Side-chain changes in a minibinder against a DUF7684 protein

A tryptophan sits on a helix of the target, a DUF7684 domain-containing protein from Oxalobacteraceae, with a methionine, a second tryptophan and several acidic residues nearby. The mutants below are variants of a 73-residue helical minibinder, each compared with the baseline, meaning the best design up to that point. All structures and binding effects here are predicted by computation, and none has been measured in a laboratory.

Target sequence: MQAHKAHYLQLRPHDALPDLKHLAPFMAVVVIDDDSDEMWRWDVARWLVDSGCRYMLAWGKECASWNEAVEDAALEAFDYEDVAPEQSVLTTAHEDEDLDEVFWFARHRASHPALRFSTAVILHVAMRGRPDELLAQFADA

Starting binder: VILSKSGKREERKEKLKEKQLKVAAEWLRENIAKHGLEETARMVEEAYEPGFKLAVAELLEAAERMKRRGEIQ

Structure prediction before any mutation:
């Protein structure tokens, strides 16, 4: 299976975080249109790791802070111990790239040492959703 | 002195706990001022991550100790 199935989920502060465990293992492309509170980033990051995200690609506002949150969440989830390769969580922050470059990277170059992903989740951190635009942009990458 | 693997793990754990406590304290100040205590408590109860709740509990215990010693009113 070479094609990624893409799911879109808009995230706003204090929205309920849905159960994504049925998609595990998956990659997440976090598209960040708005600033975010650090405590909320931690909450989302822990939810991502617990849900079975094993590669998180971040683009947009404060994307390095989102990487740090997910890296910290992964350390906590495994009690700061070395983990099997299948459990490791990769993160990349795409600070000087266009979003279409990030989607292309996610589809064609991103790799995990022990896992292959058939599912990508576009996590759109924004007060205004853009589902049709982002899904089309991911599909055309 | 180079820390062992278990010492490096404990150092990372303690460093992250210190960061979380500092951030939780500022978050509490801001949200109590903006939304009041009752709404802030509801937000804490509804948060996904248990570490956030523990950090908040530790801050409340520290404040109670200061009040008992007369350092705050």
């Amino acid at each position: 299976m070479q094609a990624h199935k893409a799911h879109y989920l808009q995230l706003r502060p204090h929205d309920a975080l849905p159960d994504l465990k049925h998609l595990a293992p998956f990659m997440a492309v976090v598209v960040i249109d708005d600033d975010s509170d650090e405590m909320w980033r931690w909450d989302v990051a822990r939810w991502l790791v617990d849900s079975g995200c094993r590669y998180m690609l971040a683009w947009g506002k404060e994307c390095a802070s989102w990487n740090e949150a997910v890296e910290d969440a992964a350390l906590e989830a495994f009690d700061y111990e070395d983990v099997a390769p299948e459990q490791s969580v990769l993160t990349t922050a795409h600070e000087d790239e266009d979003l279409d470059e990030v989607f292309w990277f996610a589809r064609h170059r991103a790799s995990h040492p022990a896992l292959r992903f058939s599912t990508a989740v576009i996590l759109h951190v924004a007060m205004r959703g853009r589902p049709d635009e982002l899904l089309a942009q991911f599909a055309d990458a | 002195v180079i820390l062992s693997k278990s010492g490096k793990r404990e150092e990372r754990k303690e460093k992250l706990k210190e960061k979380q406590l500092k951030v939780a304290a500022e978050w509490l100040r801001e949200n109590i001022a903006k939304h009041g205590l009752e709404e802030t408590a509801r937000m804490v109860e509804e948060a996904y991550e248990p570490g956030f709740k523990l950090a908040v509990a530790e801050l409340l215990e520290a404040a109670e100790r200061m009040k008992r010693r007369g350092e705050i009113q």

The first mutant, A47L/F52L, places leucines in the binder's second helix and the loop after it. The starting design cannot be placed reliably on the target, so its residues have no assignable contacts. The predicted effect is neutral. Both leucines lie against target Met39, and Leu47 also meets target Asp43, but these contacts bring no clear advantage and the baseline stays.

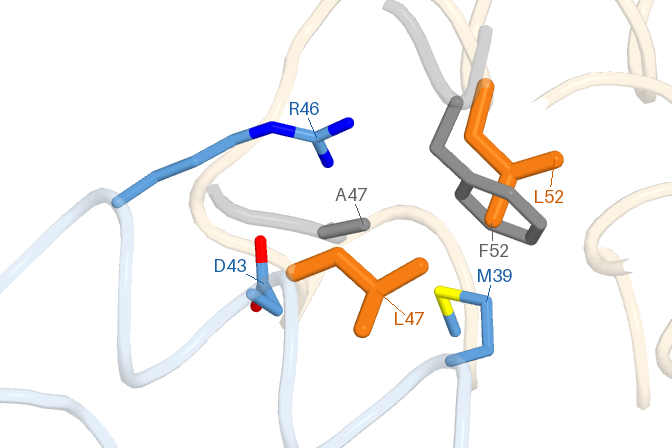
A47L/F52L near target Met39, Asp43 and Arg46, with old side chains in gray, new ones in orange and target residues in blue. In every panel, a dashed line is a polar contact in that particular model; the description keeps to bonds found in a majority of the models.

K13R/Q20I keeps a positive charge at binder position 13 and makes position 20 hydrophobic, both in the first helix. The pair is disfavored by the calculation. The binding mode remains uncertain, and neither mutation can be blamed individually.

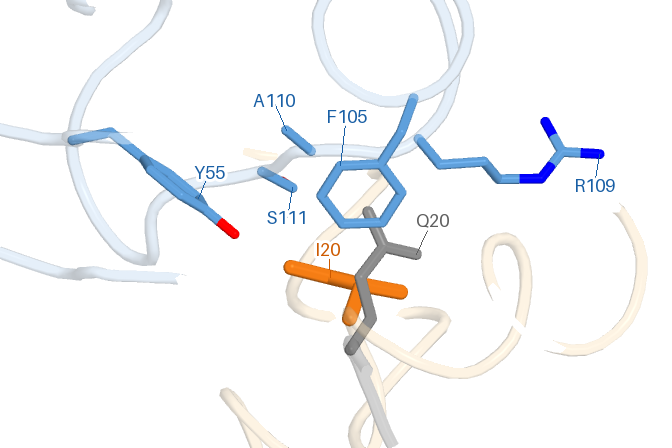
Q20I near target Tyr55, Phe105 and Arg109, with the old binder overlaid on the new pose.

K13F/E49W replaces charged residues in the binder's first and second helices with aromatics. This mutant underperforms in silico. The added hydrophobic surface yields no dependable pose from which to read a cause.

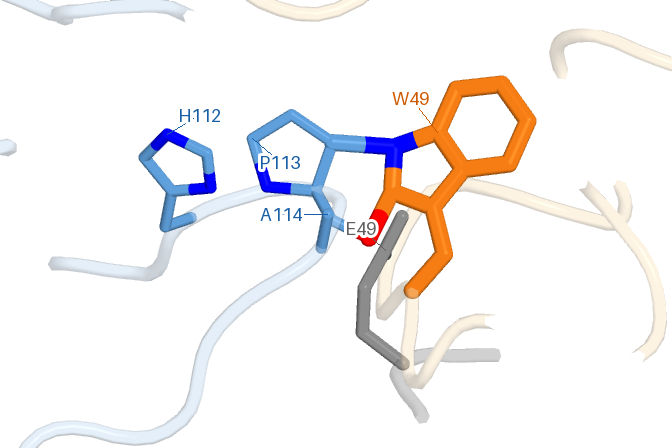
E49W near target His112, Pro113 and Ala114, with the old binder overlaid on the new pose.

V23F turns a small branched residue in the binder's first helix into a bulky ring. The predicted effect is negative. Crowding is conceivable, but the placement is too uncertain to show it.

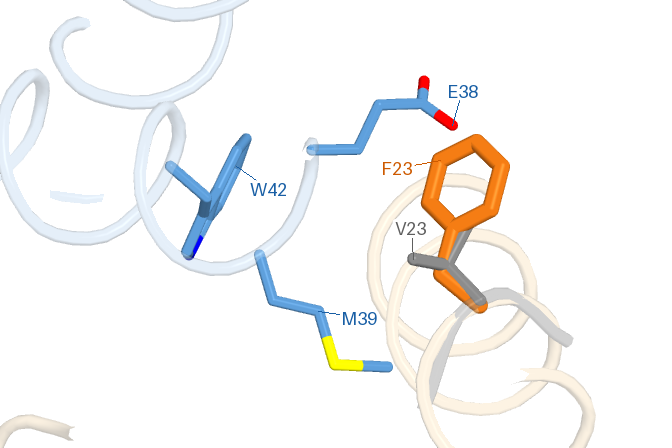
V23F with target Glu38, Met39 and Trp42.

I2V removes one carbon from a side chain near the binder's N terminus. The calculation is indifferent, the pose stays unresolved, and the mutation is not kept.

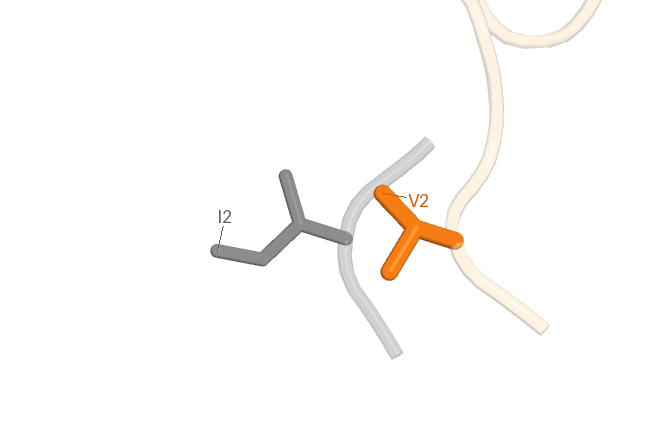
I2V with the old binder overlaid on the new pose and no target residue close enough to draw.

K13M/K19R changes two lysines in the binder's first helix, removing one charge and preserving the other. The modelled interaction gets weaker, and there are no trustworthy contacts to explain why.

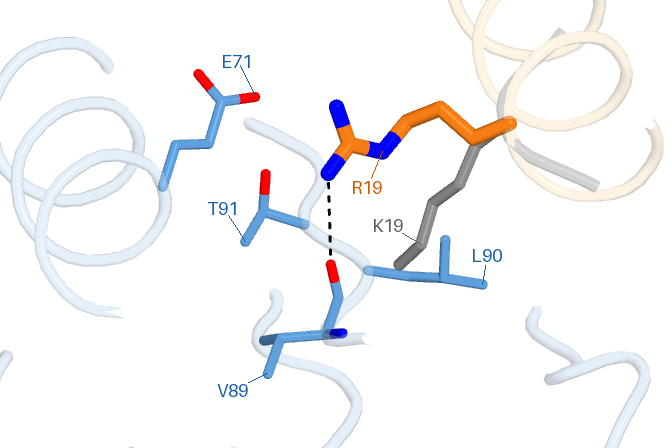
K19R near target Glu71, Val89, Leu90 and Thr91, with the old binder overlaid on the new pose.

R65E reverses a charge in the binder's third helix. It performs about the same in silico, again without a settled pose, so the starting design remains the baseline.

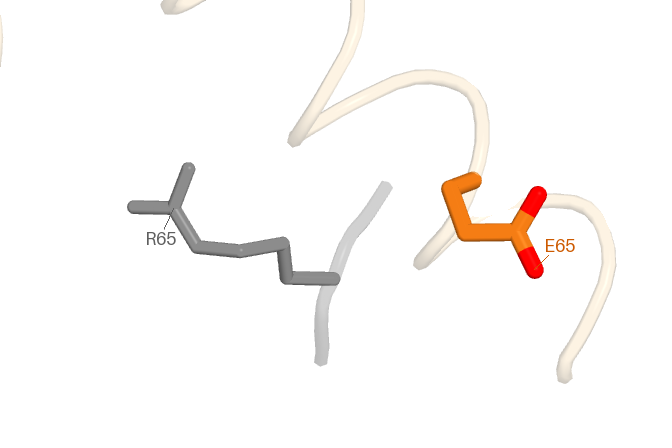
R65E with the old binder overlaid on the new pose and no target residue within drawing range.

E58V exchanges a glutamate in the binder's third helix for a small hydrophobic residue. It is strongly favored by the calculation and becomes the baseline. The binder now has a defined pose, with Val58 resting on target Trp42. A likely reason is that valine can cover the indole ring without the cost of burying a carboxylate. Removing a negative charge may also help against such an acidic site.

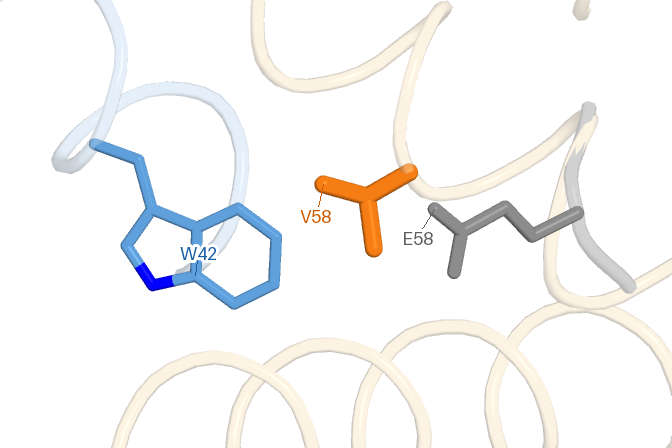
E58V beside target Trp42, with the old binder overlaid on the new pose.

F52H alters the loop between the binder's second and third helices, where Phe52 leans on target Trp40. The predicted effect is positive, and the mutation is carried forward with E58V. His52 keeps the Trp40 contact and adds one with target Pro13. A smaller, polar ring plausibly suits this spot, where a target helix lies next to a loop with backbone groups available for hydrogen bonding.

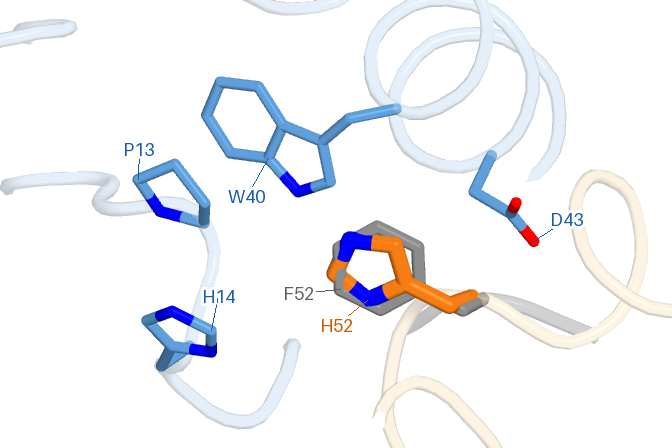
F52H with target Pro13, His14, Trp40 and Asp43.

K19N shortens and neutralizes binder Lys19, which forms salt bridges with target Glu68 and Asp72. The modelled interaction gets much weaker, and the binder can no longer be placed with confidence. Asparagine has neither the charge nor the reach of lysine, which suggests that these bridges help anchor the first helix.

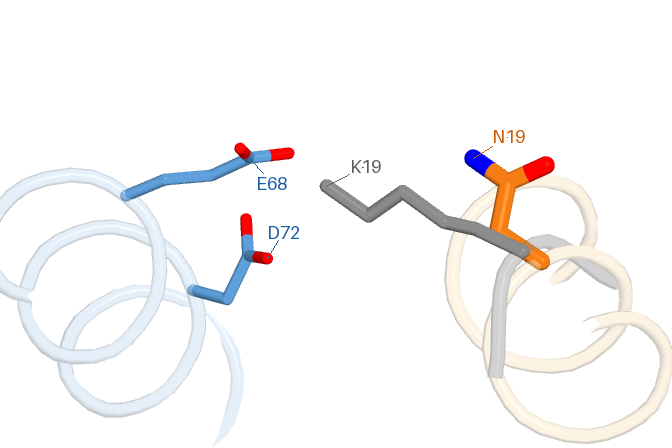
K19N near target Glu68 and Asp72, with the mutant overlaid on the earlier design's pose.

Q20H puts a small ring in place of binder Gln20, which lies against target Trp42. The prediction is essentially unchanged, so glutamine stays. His20 touches the same tryptophan, and apparently either polar side chain can supply this packing.

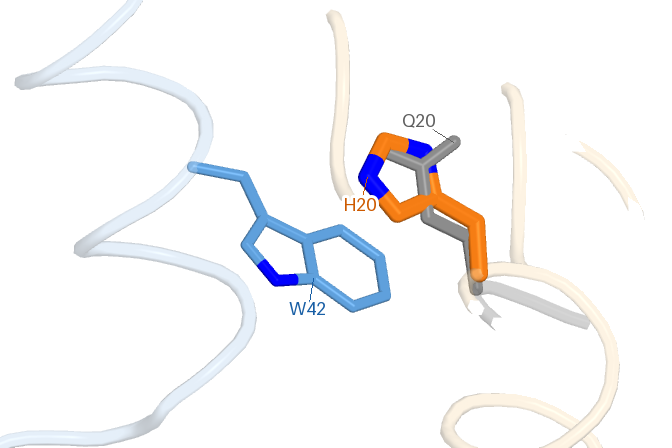
Q20H beside target Trp42.

Q20W gives the same binder position, next to target Trp42, a much larger ring. It underperforms by a wide margin in silico. Trp20 contacts target Glu38, Met39 and Trp42 and hydrogen bonds to Asp72, while binder Ala24 and His52 gain packing against target Met39 and Asp43, respectively. However, binder Val23 loses target Trp42, binder His52 loses target Trp40, and the backbone of binder Lys53 loses its hydrogen bond to target Asp43. The indole seems to make room for itself by shifting the binder, so a residue that looks well connected can still cost the interface overall.

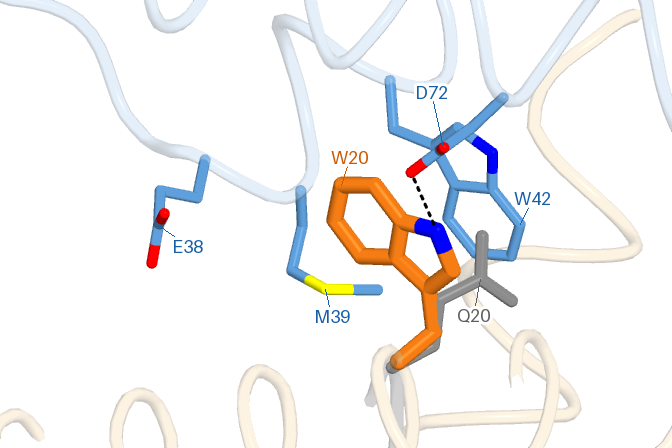
Q20W with target Glu38, Met39, Trp42 and Asp72.

A24V/L59Q changes two binder residues around target Met39: Ala24 in the first helix only grazes it, while Leu59 in the third packs against it. The predicted effect is large and negative. Val24 reaches target Trp42 and binder His52 picks up target Asp43, but Gln59 finds no lasting partner. Binder Lys53 and Leu54 both lose their backbone hydrogen bonds to Asp43, and Leu54 also leaves Trp42. The polar glutamine may be a poor cover for methionine, or the added bulk of valine may displace the binder; this pair cannot separate the two.

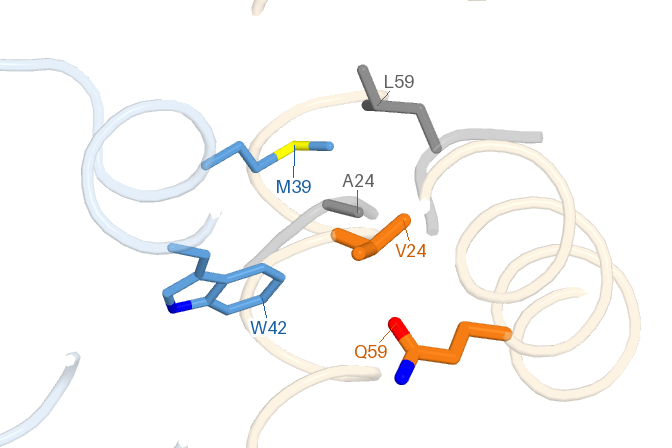
A24V/L59Q with target Met39 and Trp42.

H52Y enlarges the binder loop residue that sits against target Pro13 and Trp40. The calculation strongly disfavors it. Tyr52 touches target His14, Trp40 and Asp43 and hydrogen bonds to Trp40, but no longer packs against Pro13. The longer ring may fit this corner poorly, although the contacts alone do not explain so large a drop.

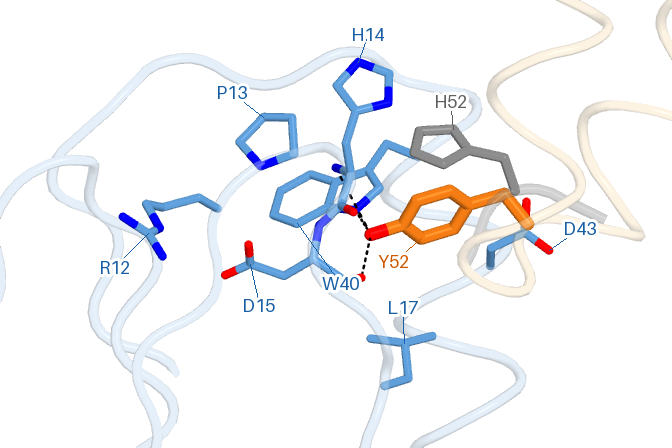
H52Y with target residues including Pro13, His14, Trp40 and Asp43.

L54Y lies near the start of the binder's third helix, where Leu54 touches target Trp42 and Arg46 and hydrogen bonds through its backbone to Asp43. The modelled interaction holds steady, and leucine is retained. Tyr54 makes the same contacts, probably because there is room for its ring and the hydrogen bond needs no particular side chain.

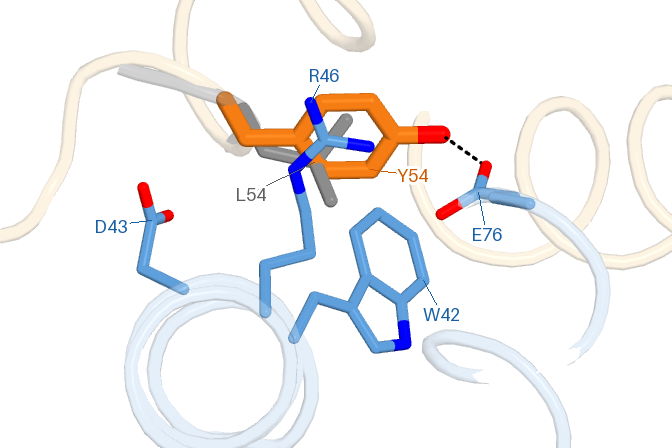
L54Y with target Trp42, Asp43, Arg46 and Glu76.

Q20R/P50K adds positive charges at binder Gln20, which contacts target Trp42, and at Pro50 in the binder's second helix, which has no consistent target contact. The pair outperforms the baseline in silico and is kept. Arg20 stays against Trp42 and forms a salt bridge with target Glu76, despite lying near the like-charged target Arg46. Lys50 packs against target His14. Arginine's flexible chain may reach an acidic partner without the disruption seen with tryptophan, but neither mutation is tested alone, so the gain belongs to the pair.

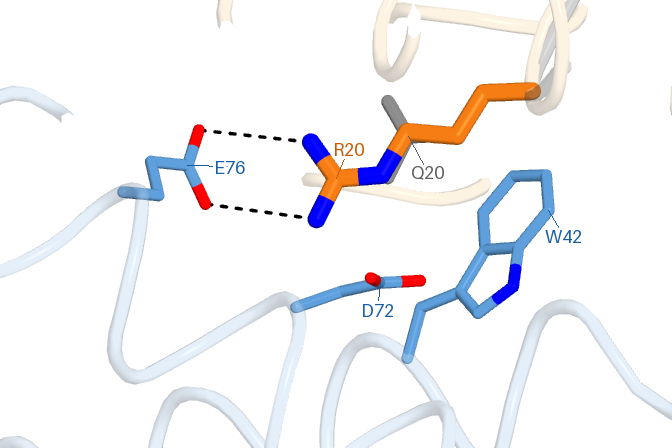
Q20R with target Trp42, Asp72 and Glu76.

The best design overall is Q20R/P50K/F52H/E58V, which has a confidently predicted interface and far outperforms the start in silico. Its sequence is: VILSKSGKREERKEKLKEKRLKVAAEWLRENIAKHGLEETARMVEEAYEKGHKLAVAVLLEAAERMKRRGEIQ

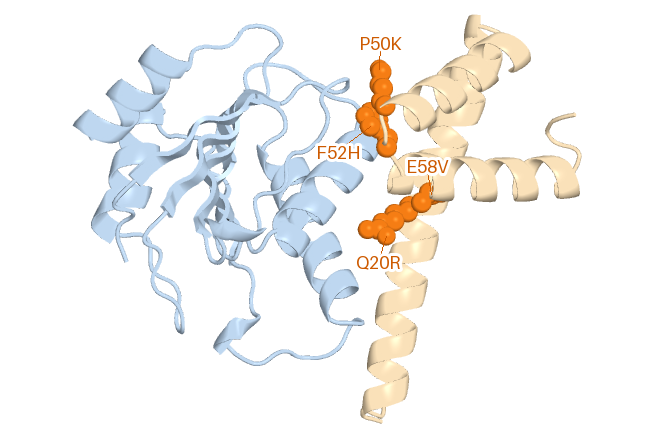
The whole final complex, with the target in pale blue, the binder in pale orange and side chains that differ from the start as orange spheres.

For this target, the predictions favor well-fitted hydrophobic cover over Trp42 and Met39. Binder Val23, Leu54 and Val58 surround the tryptophan, while Trp27, Ala55 and Leu59 meet the methionine. Valine in place of glutamate at position 58 is the clearest single gain, and position 54 accepts leucine or tyrosine. Beside this patch, the backbone of binder residues 53 to 55 hydrogen bonds to target Asp43, and histidine is preferred to phenylalanine or tyrosine at position 52. In the final model, that histidine packs against target Pro13 and Trp40 and hydrogen bonds to the Pro13 backbone.

The predictions also favor long, positively charged side chains along the binder's first helix. Lys19 pairs with target Glu68 and Asp72, and Arg20 with Glu76, though the evidence for Arg20 comes only in combination with Lys50. Binder Arg9 and Arg12, neither of them varied here, bridge to target Asp79 and Asp82 and lie against Tyr80. The calculations argue against glutamate at binder position 58, a short neutral residue at 19, tryptophan at 20, tyrosine at 52 and the A24V/L59Q pair, and more generally against gaining local contacts at the expense of the backbone hydrogen bonds to target Asp43.